Our target is an SMI1/KNR4 family protein from Caudoviricetes, the tailed phages. The site we will look at is built from strands and loops, with a little helix alongside, and our binder is a nanobody. None of these nanobodies was made or assayed, so every structure and outcome is computed rather than measured.

Here is the target, possibly one domain of the full protein: MTEEQFKEVSELIPNVYHELFECKEDIASRFEIPLSELEGLEILYAFYEYEDYSGSATVFYYDPKYQSYFEVRGGHCSCYGLEGQWEPEEIGFHTTFIEYIKRVNYKY

And here is the starting nanobody: QVQLVESGGALVQPGGSLRLSCAASGFTFSIYIMRWYRQAPGKEREWVAGILPSSGDQSYEDSVKGRFTISRDDARNTVYLQMNSLKPEDTAVYYCAAASPGRLYGSRAKVYWGQGTQVTVSS

Computed backbone of the complex, before any changes:
Amino acid sequence: MTEEQFKEVSELIPNVYHELFECKEDIASRFEIPLSELEGLEILYAFYEYEDYSGSATVFYYDPKYQSYFEVRGGHCSCYGLEGQWEPEEIGFHTTFIEYIKRVNYKY
Amino acid sequence: QVQLVESGGALVQPGGSLRLSCAASGFTFSIYIMRWYRQAPGKEREWVAGILPSSGDQSYEDSVKGRFTISRDDARNTVYLQMNSLKPEDTAVYYCAAASPGRLYGSRAKVYWGQGTQVTVSS
Repeated sequence: MTEEQFKEVSELIPNVYHELFECKEDIASRFEIPLSELEGLEILYAFYEYEDYSGSATVFYYDPKYQSYFEVRGGHCSCYGLEGQWEPEEIGFHTTFIEYIKRVNYKY
Repeated sequence: QVQLVESGGALVQPGGSLRLSCAASGFTFSIYIMRWYRQAPGKEREWVAGILPSSGDQSYEDSVKGRFTISRDDARNTVYLQMNSLKPEDTAVYYCAAASPGRLYGSRAKVYWGQGTQVTVSS
């Protein structure tokens, strides 16, 4: 990501880690993936909330290898967690990502 | 089986233009993200440009912005790189790459590569 691109993302998403995610290691632990899967990725947004016996998670990240932005979504009931749900979907390049996160209207 | 075949590489003078083509087969081209990379002698392979399927959203490495244009023709299963105002620094082997949309979860994701086409910019 360029310095200008990082500034634009940071203005829309001022805080990266939310609720039950405090760091990159928490993402790997909760999704039960090796931490090496996140190596080199720039985590832009990570939210995981567990309320009323259900869990909900969203992660946005940038992968410099593809120069592209990705989303992971997860959800579960009280008997399960986020395991097996690390299924990133490519959003697109910077302009597409900015338009996407403005449209989904998350409170970042 | 997946094939990517680059063509159009040549020797050109500084300031010249060149159009590269990458013909694809063995996958559903219209849903794949297409990218160009280049590798100069003694350097690591670097990303140059990419184009999304459907929307056609494009992205470029800073040093080629305004000079290079990526495009795709889904009817011909081909991605192009139009290179204008060529500089000696653009000398490299140019590679076409294809990746399916979405992160390639849970498996060793396969990025398909062509064999490359040589571009030389020299007086």

Numbering runs sequentially along each chain, without an antibody scheme. On the target, keep an eye on K65 to F70 and W86 to T96. Each mutant was built on the running best, initially the starting nanobody, and compared with it.

## Mutant 1: R35V

When R35V was applied, binding was predicted to weaken sharply. The binder's R35, in CDR1, had formed a salt bridge with target E90, while resting against target Y66 and hydrogen-bonding to its backbone. Valine is short and uncharged and can supply neither polar interaction, which may be why the mutant could not be placed reliably.

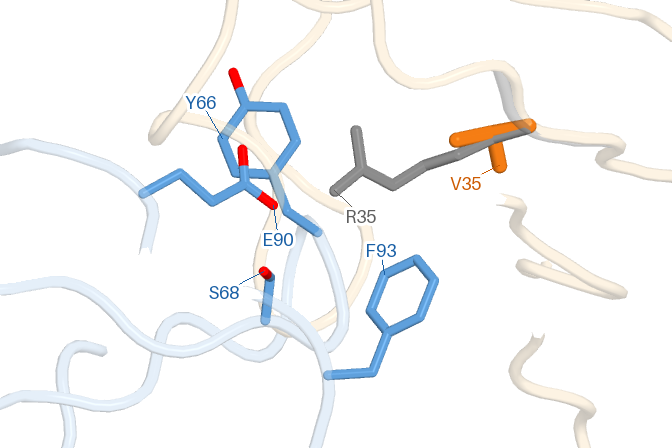
R35V laid onto the earlier pose near target Y66, E90 and F93, with the old side chain gray, the new one orange and the target's residues blue. These views use one predicted model apiece and draw its polar contacts as dashes; the text goes by what most predictions agree on, which may be fewer bonds.

## Mutant 2: L52F and S59N

With L52F and S59N, predicted binding deteriorated badly. In CDR2, L52 had lain against target G92 and F93, and S59 against F93. Both replacements are larger, so crowding is plausible, but no dependable complex emerged to show it.

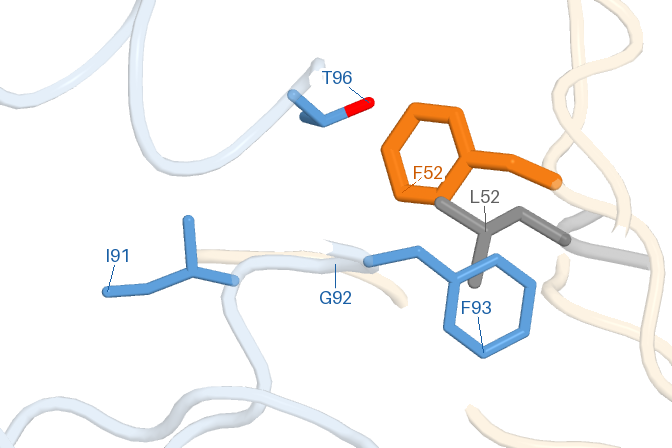
L52F near target G92, F93 and T96.

## Mutant 3: I33V and S100Y

The predicted effect of I33V and S100Y on binding was an improvement. In CDR1, I33 had pressed against target E90, whereas the smaller valine only grazed E90 and F93. Position 100, in CDR3, had no lasting contact before or after.

The gain appeared next door, where the binder's P101 formed a backbone-to-backbone hydrogen bond with target E90. Perhaps CDR3 settled closer to that strand, though we cannot credit either substitution alone. Both were carried forward.

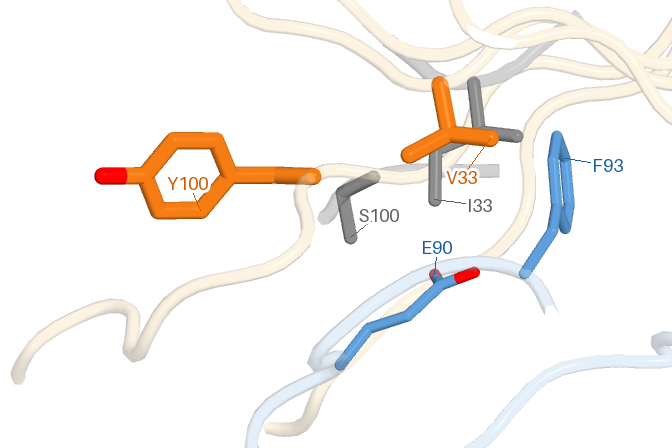
I33V and S100Y with target E90 and F93.

## Mutant 4: R35L and R103N

So, R35L with R103N versus the running best: the mutant was predicted to bind far more weakly, and its placement was uncertain. R103, in CDR3, had lain along target E87 and E89 and formed salt bridges with them, much as R35 paired with E90. Removing both positive charges probably left this acidic stretch poorly matched.

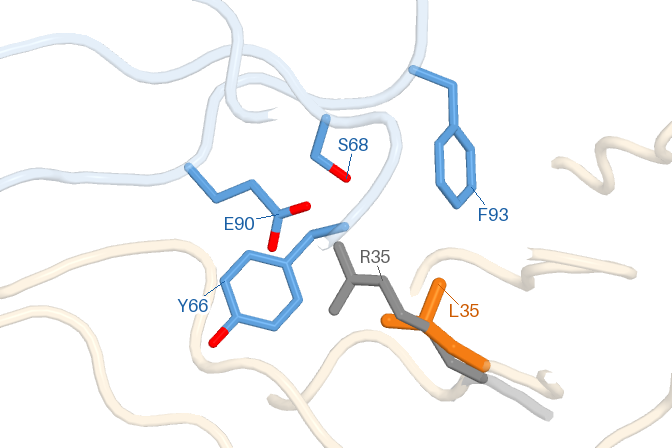
R35L near target Y66, E90 and F93.

## Mutant 5: L104R

When L104R was applied, the modelled hold on the target weakened greatly. L104, in CDR3, had no persistent target contact to lose, and the mutant gave no trustworthy pose. The contacts do not explain this one.

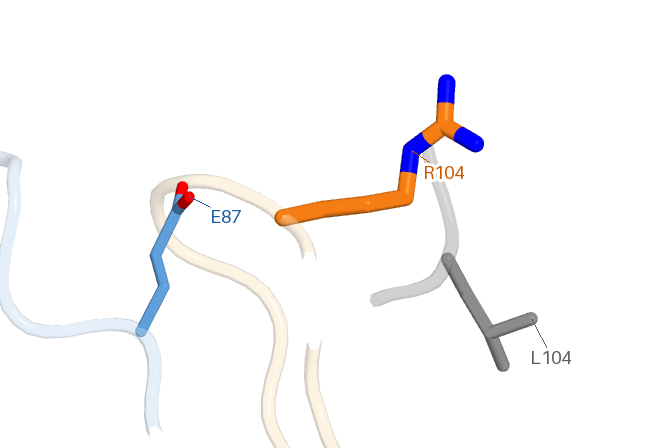
L104R laid onto the earlier pose near target E87.

## Mutant 6: Q58T and V111Y

With Q58T and V111Y, computed binding fell far below the running best. Q58, in CDR2, had only brushed target F93, while V111, in CDR3, had sat against target Y66. A tyrosine ring may have been too bulky there, but with paired substitutions and no clear pose, that remains a guess.

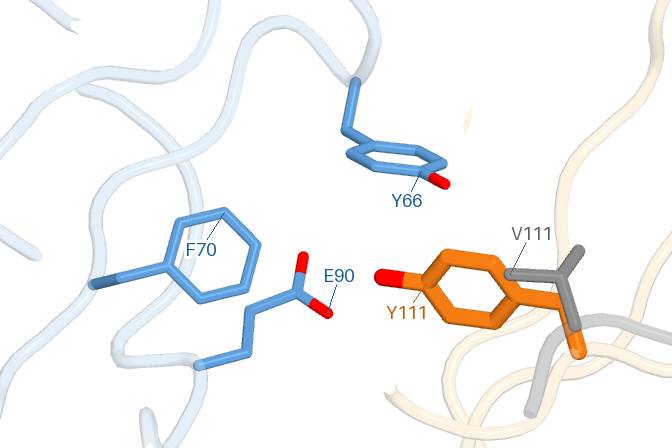
V111Y near target Y66, F70 and E90.

## Mutant 7: G50I and P101A

The effect of G50I and P101A was a large reduction in predicted binding, with no settled complex. G50, in CDR2, had just reached target F93, and isoleucine may have needed more room than there was. Alanine could in principle keep P101's backbone bond to target E90, but would lose proline's rigidity.

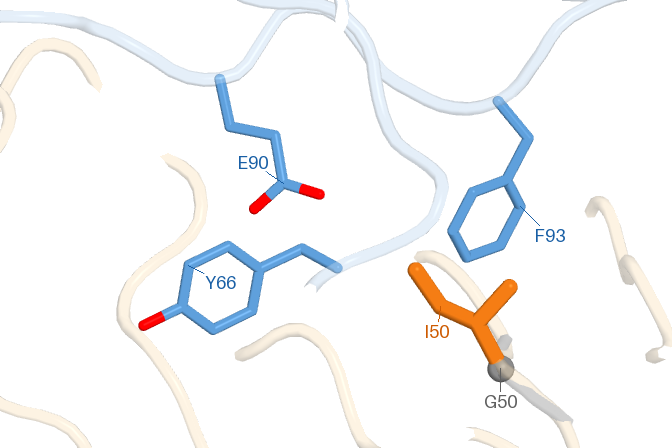
G50I laid onto the earlier pose near target Y66, E90 and F93.

## Mutant 8: V33I and D57S

Now, V33I with D57S: expected binding was far weaker, and the pose was unresolved. D57, in CDR2, had hydrogen-bonded to the side chain and backbone of target T96, which a shorter, neutral serine may not manage. Restoring the binder's original I33 near target E90 could also have contributed.

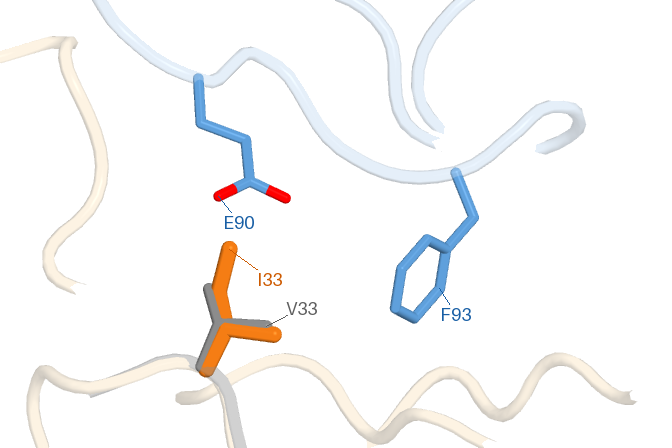
V33I laid onto the earlier pose near target E90 and F93.

## Mutant 9: G50F and R103K

When G50F and R103K were applied, binding was predicted to weaken severely, and no convincing arrangement emerged. Phenylalanine put a ring where the binder had no side chain, close to target F93. Lysine kept the charge that had paired with target E87 and E89, but lacked arginine's broad hydrogen-bonding tip. Either could have mattered.

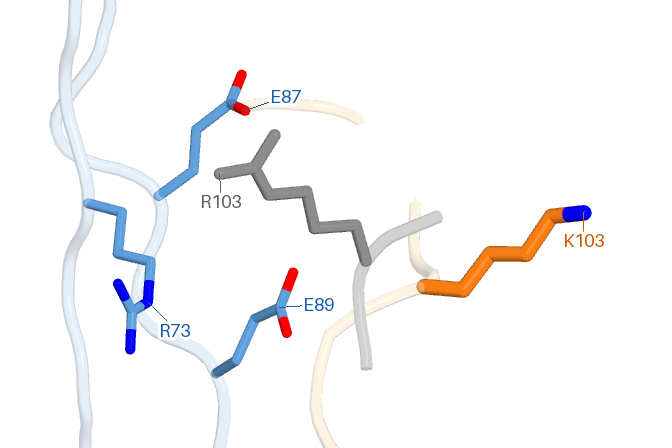
R103K laid onto the earlier pose near target R73, E87 and E89.

## Mutant 10: P101R and S107P

With P101R and S107P, both in CDR3, predicted binding deteriorated steeply. Yet R101 kept the backbone bond to target E90, and position 107 made no stable contact either way. The contacts give no explanation, although a proline at 107 might have distorted the loop.

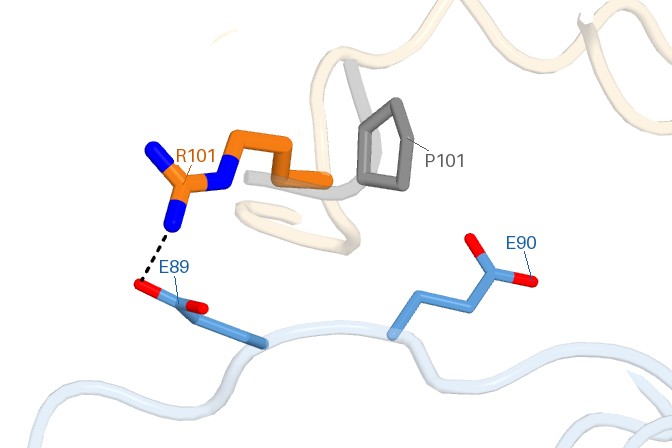
P101R near target E89 and E90.

## Mutant 11: L52I

The computed effect of L52I on binding was a large reduction, leaving the pose in doubt. The binder's L52 had nestled against target G92, F93 and T96. Isoleucine is just as large and greasy but branches nearer the backbone, which suggests that this spot was sensitive to shape.

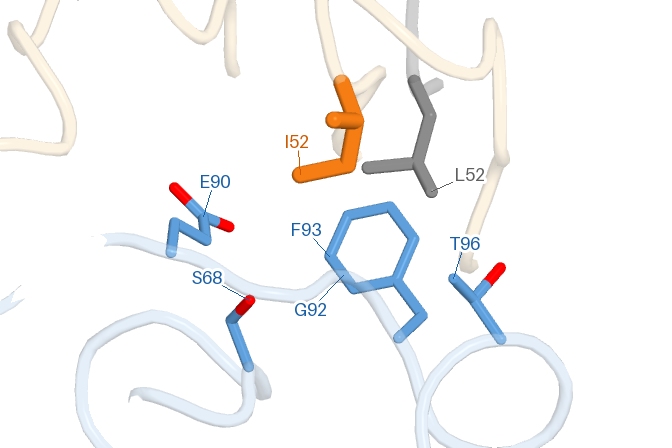
L52I near target G92, F93 and T96.

## Mutant 12: D57V and S59E

So, D57V with S59E versus the running best: far weaker predicted binding, with no reliable placement. Valine's side chain could not replace D57's hydrogen bonds to target T96. Glutamate, meanwhile, brought length and charge where a small serine had met target F93, plausibly a poor match for an aromatic ring.

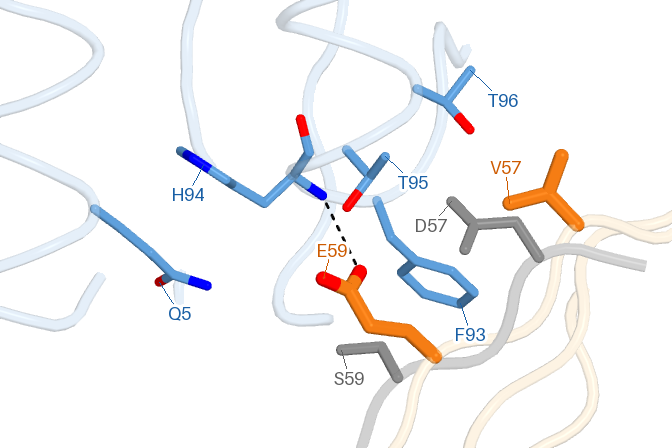
D57V and S59E near target F93, H94, T95 and T96.

## Mutant 13: R35I and D57H

When R35I and D57H were applied, modelled binding weakened drastically, and the complex was poorly defined. Isoleucine removed the charge facing target E90, and histidine changed the shape and charge of the group bonded to target T96. Both ends of the site were probably disturbed.

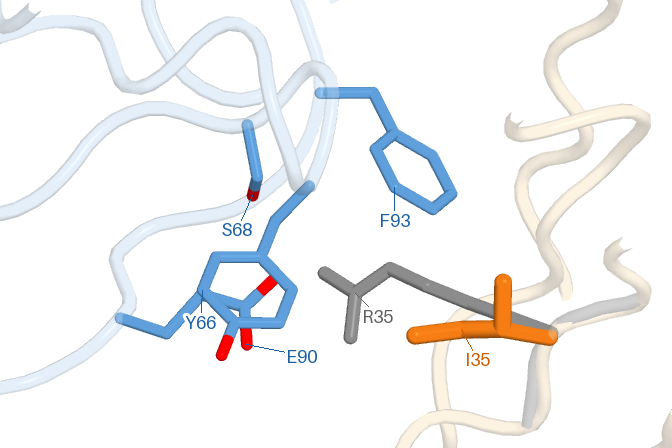
R35I laid onto the earlier pose near target Y66, E90 and F93.

## Mutant 14: V111E

With V111E, predicted binding improved over the running best. Valine had simply leaned on target Y66. Glutamate kept that contact, hydrogen-bonded to Y66 and formed a salt bridge with target K65. A flexible acid seems well suited to a loop offering a tyrosine hydroxyl beside a lysine. V111E was carried forward.

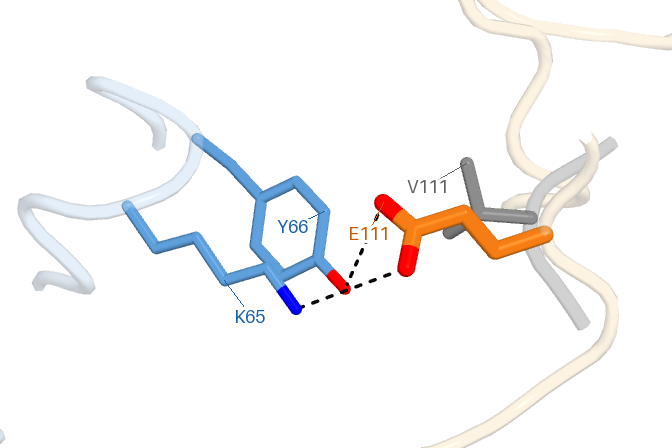
V111E near target K65 and Y66.

## Mutant 15: P101Y

The effect of P101Y on predicted binding was roughly neutral. Tyrosine still lay against target E90 but lost the backbone bond to it, instead contacting target I91 and hydrogen-bonding to its backbone. The binder's L104 also settled against target P88. It looked like an even trade, and the running best kept P101.

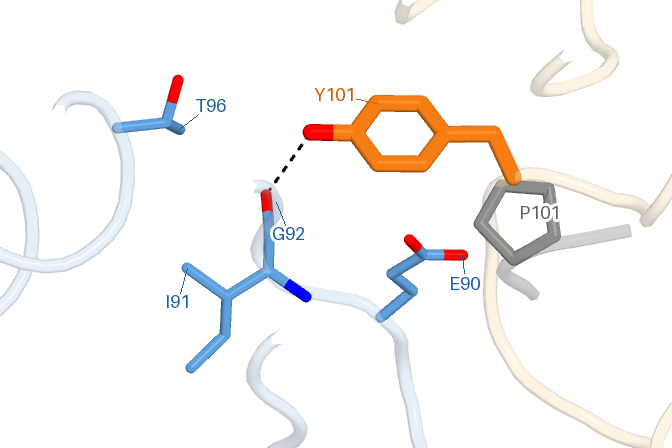
P101Y near target E90, I91, G92 and T96.

## Mutant 16: R35K

Next, R35K versus the running best: the mutant was predicted to bind far more weakly, with no credible pose. Lysine preserved the positive charge, so charge alone was apparently insufficient. Arginine's reach and flat guanidinium group were probably needed to engage target E90 and the Y66 backbone together.

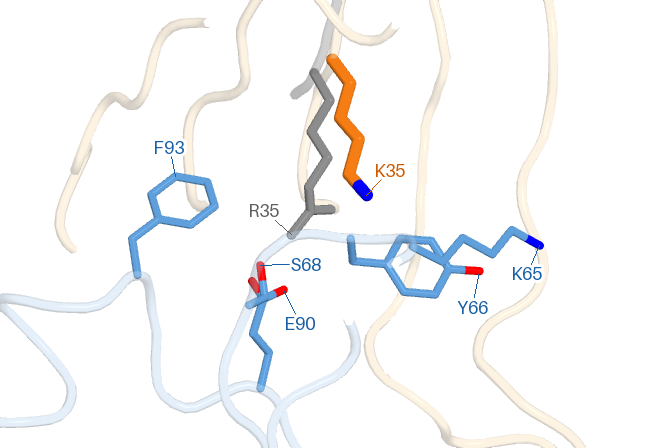
R35K near target K65, Y66 and E90.

## Mutant 17: P101R and L104R

When P101R and L104R were applied together, binding was predicted to strengthen. R101 kept proline's contacts with target E90 and added hydrogen bonds to the backbone of E90 and I91. L104 had only skimmed target W86, E87 and P88, but R104 lay against F70, bonded backbone to backbone with P88 and formed a salt bridge with E90. Elsewhere, the binder's V33 closed onto target E90, while E111 stopped packing against target Y66.

Remember that L104R had fared badly alone, as had P101R with S107P. The arginines may have depended on each other, or on E111, which those earlier mutants lacked. Both were carried forward.

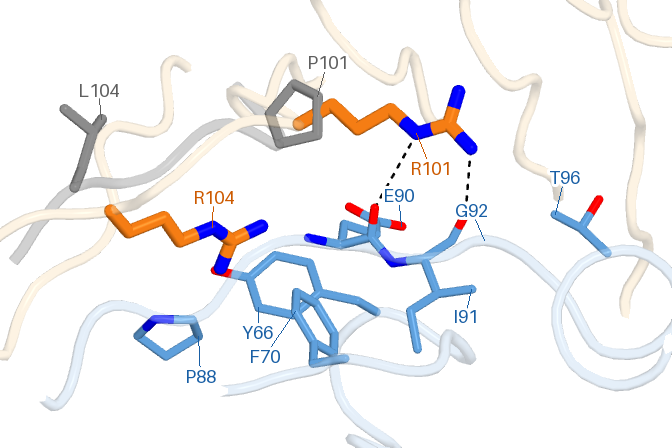
P101R and L104R near target F70, P88, E90 and I91.

## Mutant 18: I51V and G102A

With I51V and G102A, predicted binding deteriorated greatly. Their own light contacts persisted, position 51 in CDR2 with target F93 and position 102 in CDR3 with target P88 and E89. But the binder's R104 lost its contact with F70 and its backbone bond to P88, and Y105 came away from target E87, although E111 again rested on target Y66. Those losses suggest that CDR3 needed glycine's flexibility, but I51V cannot be excluded.

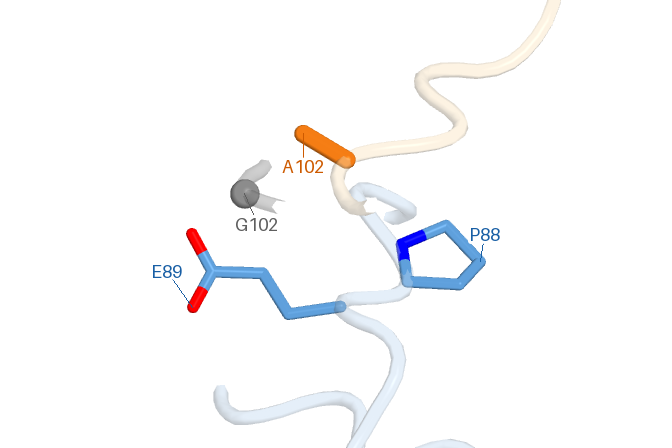
G102A near target P88 and E89.

## The overall picture

The best design was mutant 17, carrying I33V, S100Y, P101R, L104R and V111E, and it was predicted to bind far better than the start, with a confidently modelled interface.

Here is its sequence: QVQLVESGGALVQPGGSLRLSCAASGFTFSIYVMRWYRQAPGKEREWVAGILPSSGDQSYEDSVKGRFTISRDDARNTVYLQMNSLKPEDTAVYYCAAAYRGRRYGSRAKEYWGQGTQVTVSS

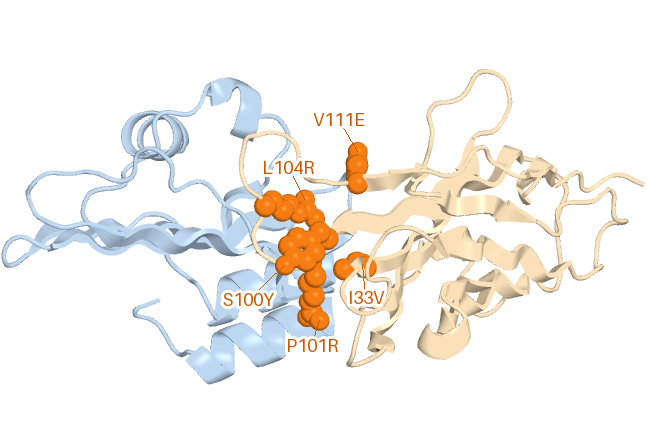
The whole final complex, with the target pale blue, the binder pale orange and the side chains that differ from the start as orange spheres.

So what does this target want? Along its acidic stretch from E87 to E90, the predictions favored binder arginines: R35 bridging E90 and the Y66 backbone, R103 facing E87 and E89, and R101 and R104 introduced together. Beside target K65 and Y66 they favored the opposite charge, a glutamate at binder position 111.

Around target F93 and T96, they favored keeping leucine at 52, a hydrogen-bonding aspartate at 57 and small residues at 50 and 59, though only the leucine was tested alone. Valine at 33 sat against target E90. The binder's Y37, W47 and Y105 also met target K65, Q67 and E87, respectively, but were never varied.

The predictions argued most directly against replacing R35 or L52, even with their closest chemical relatives. More tentatively, since these came in pairs, they argued against bulk at 50, a ring at 111, and stiffening CDR3 at 102 or 107.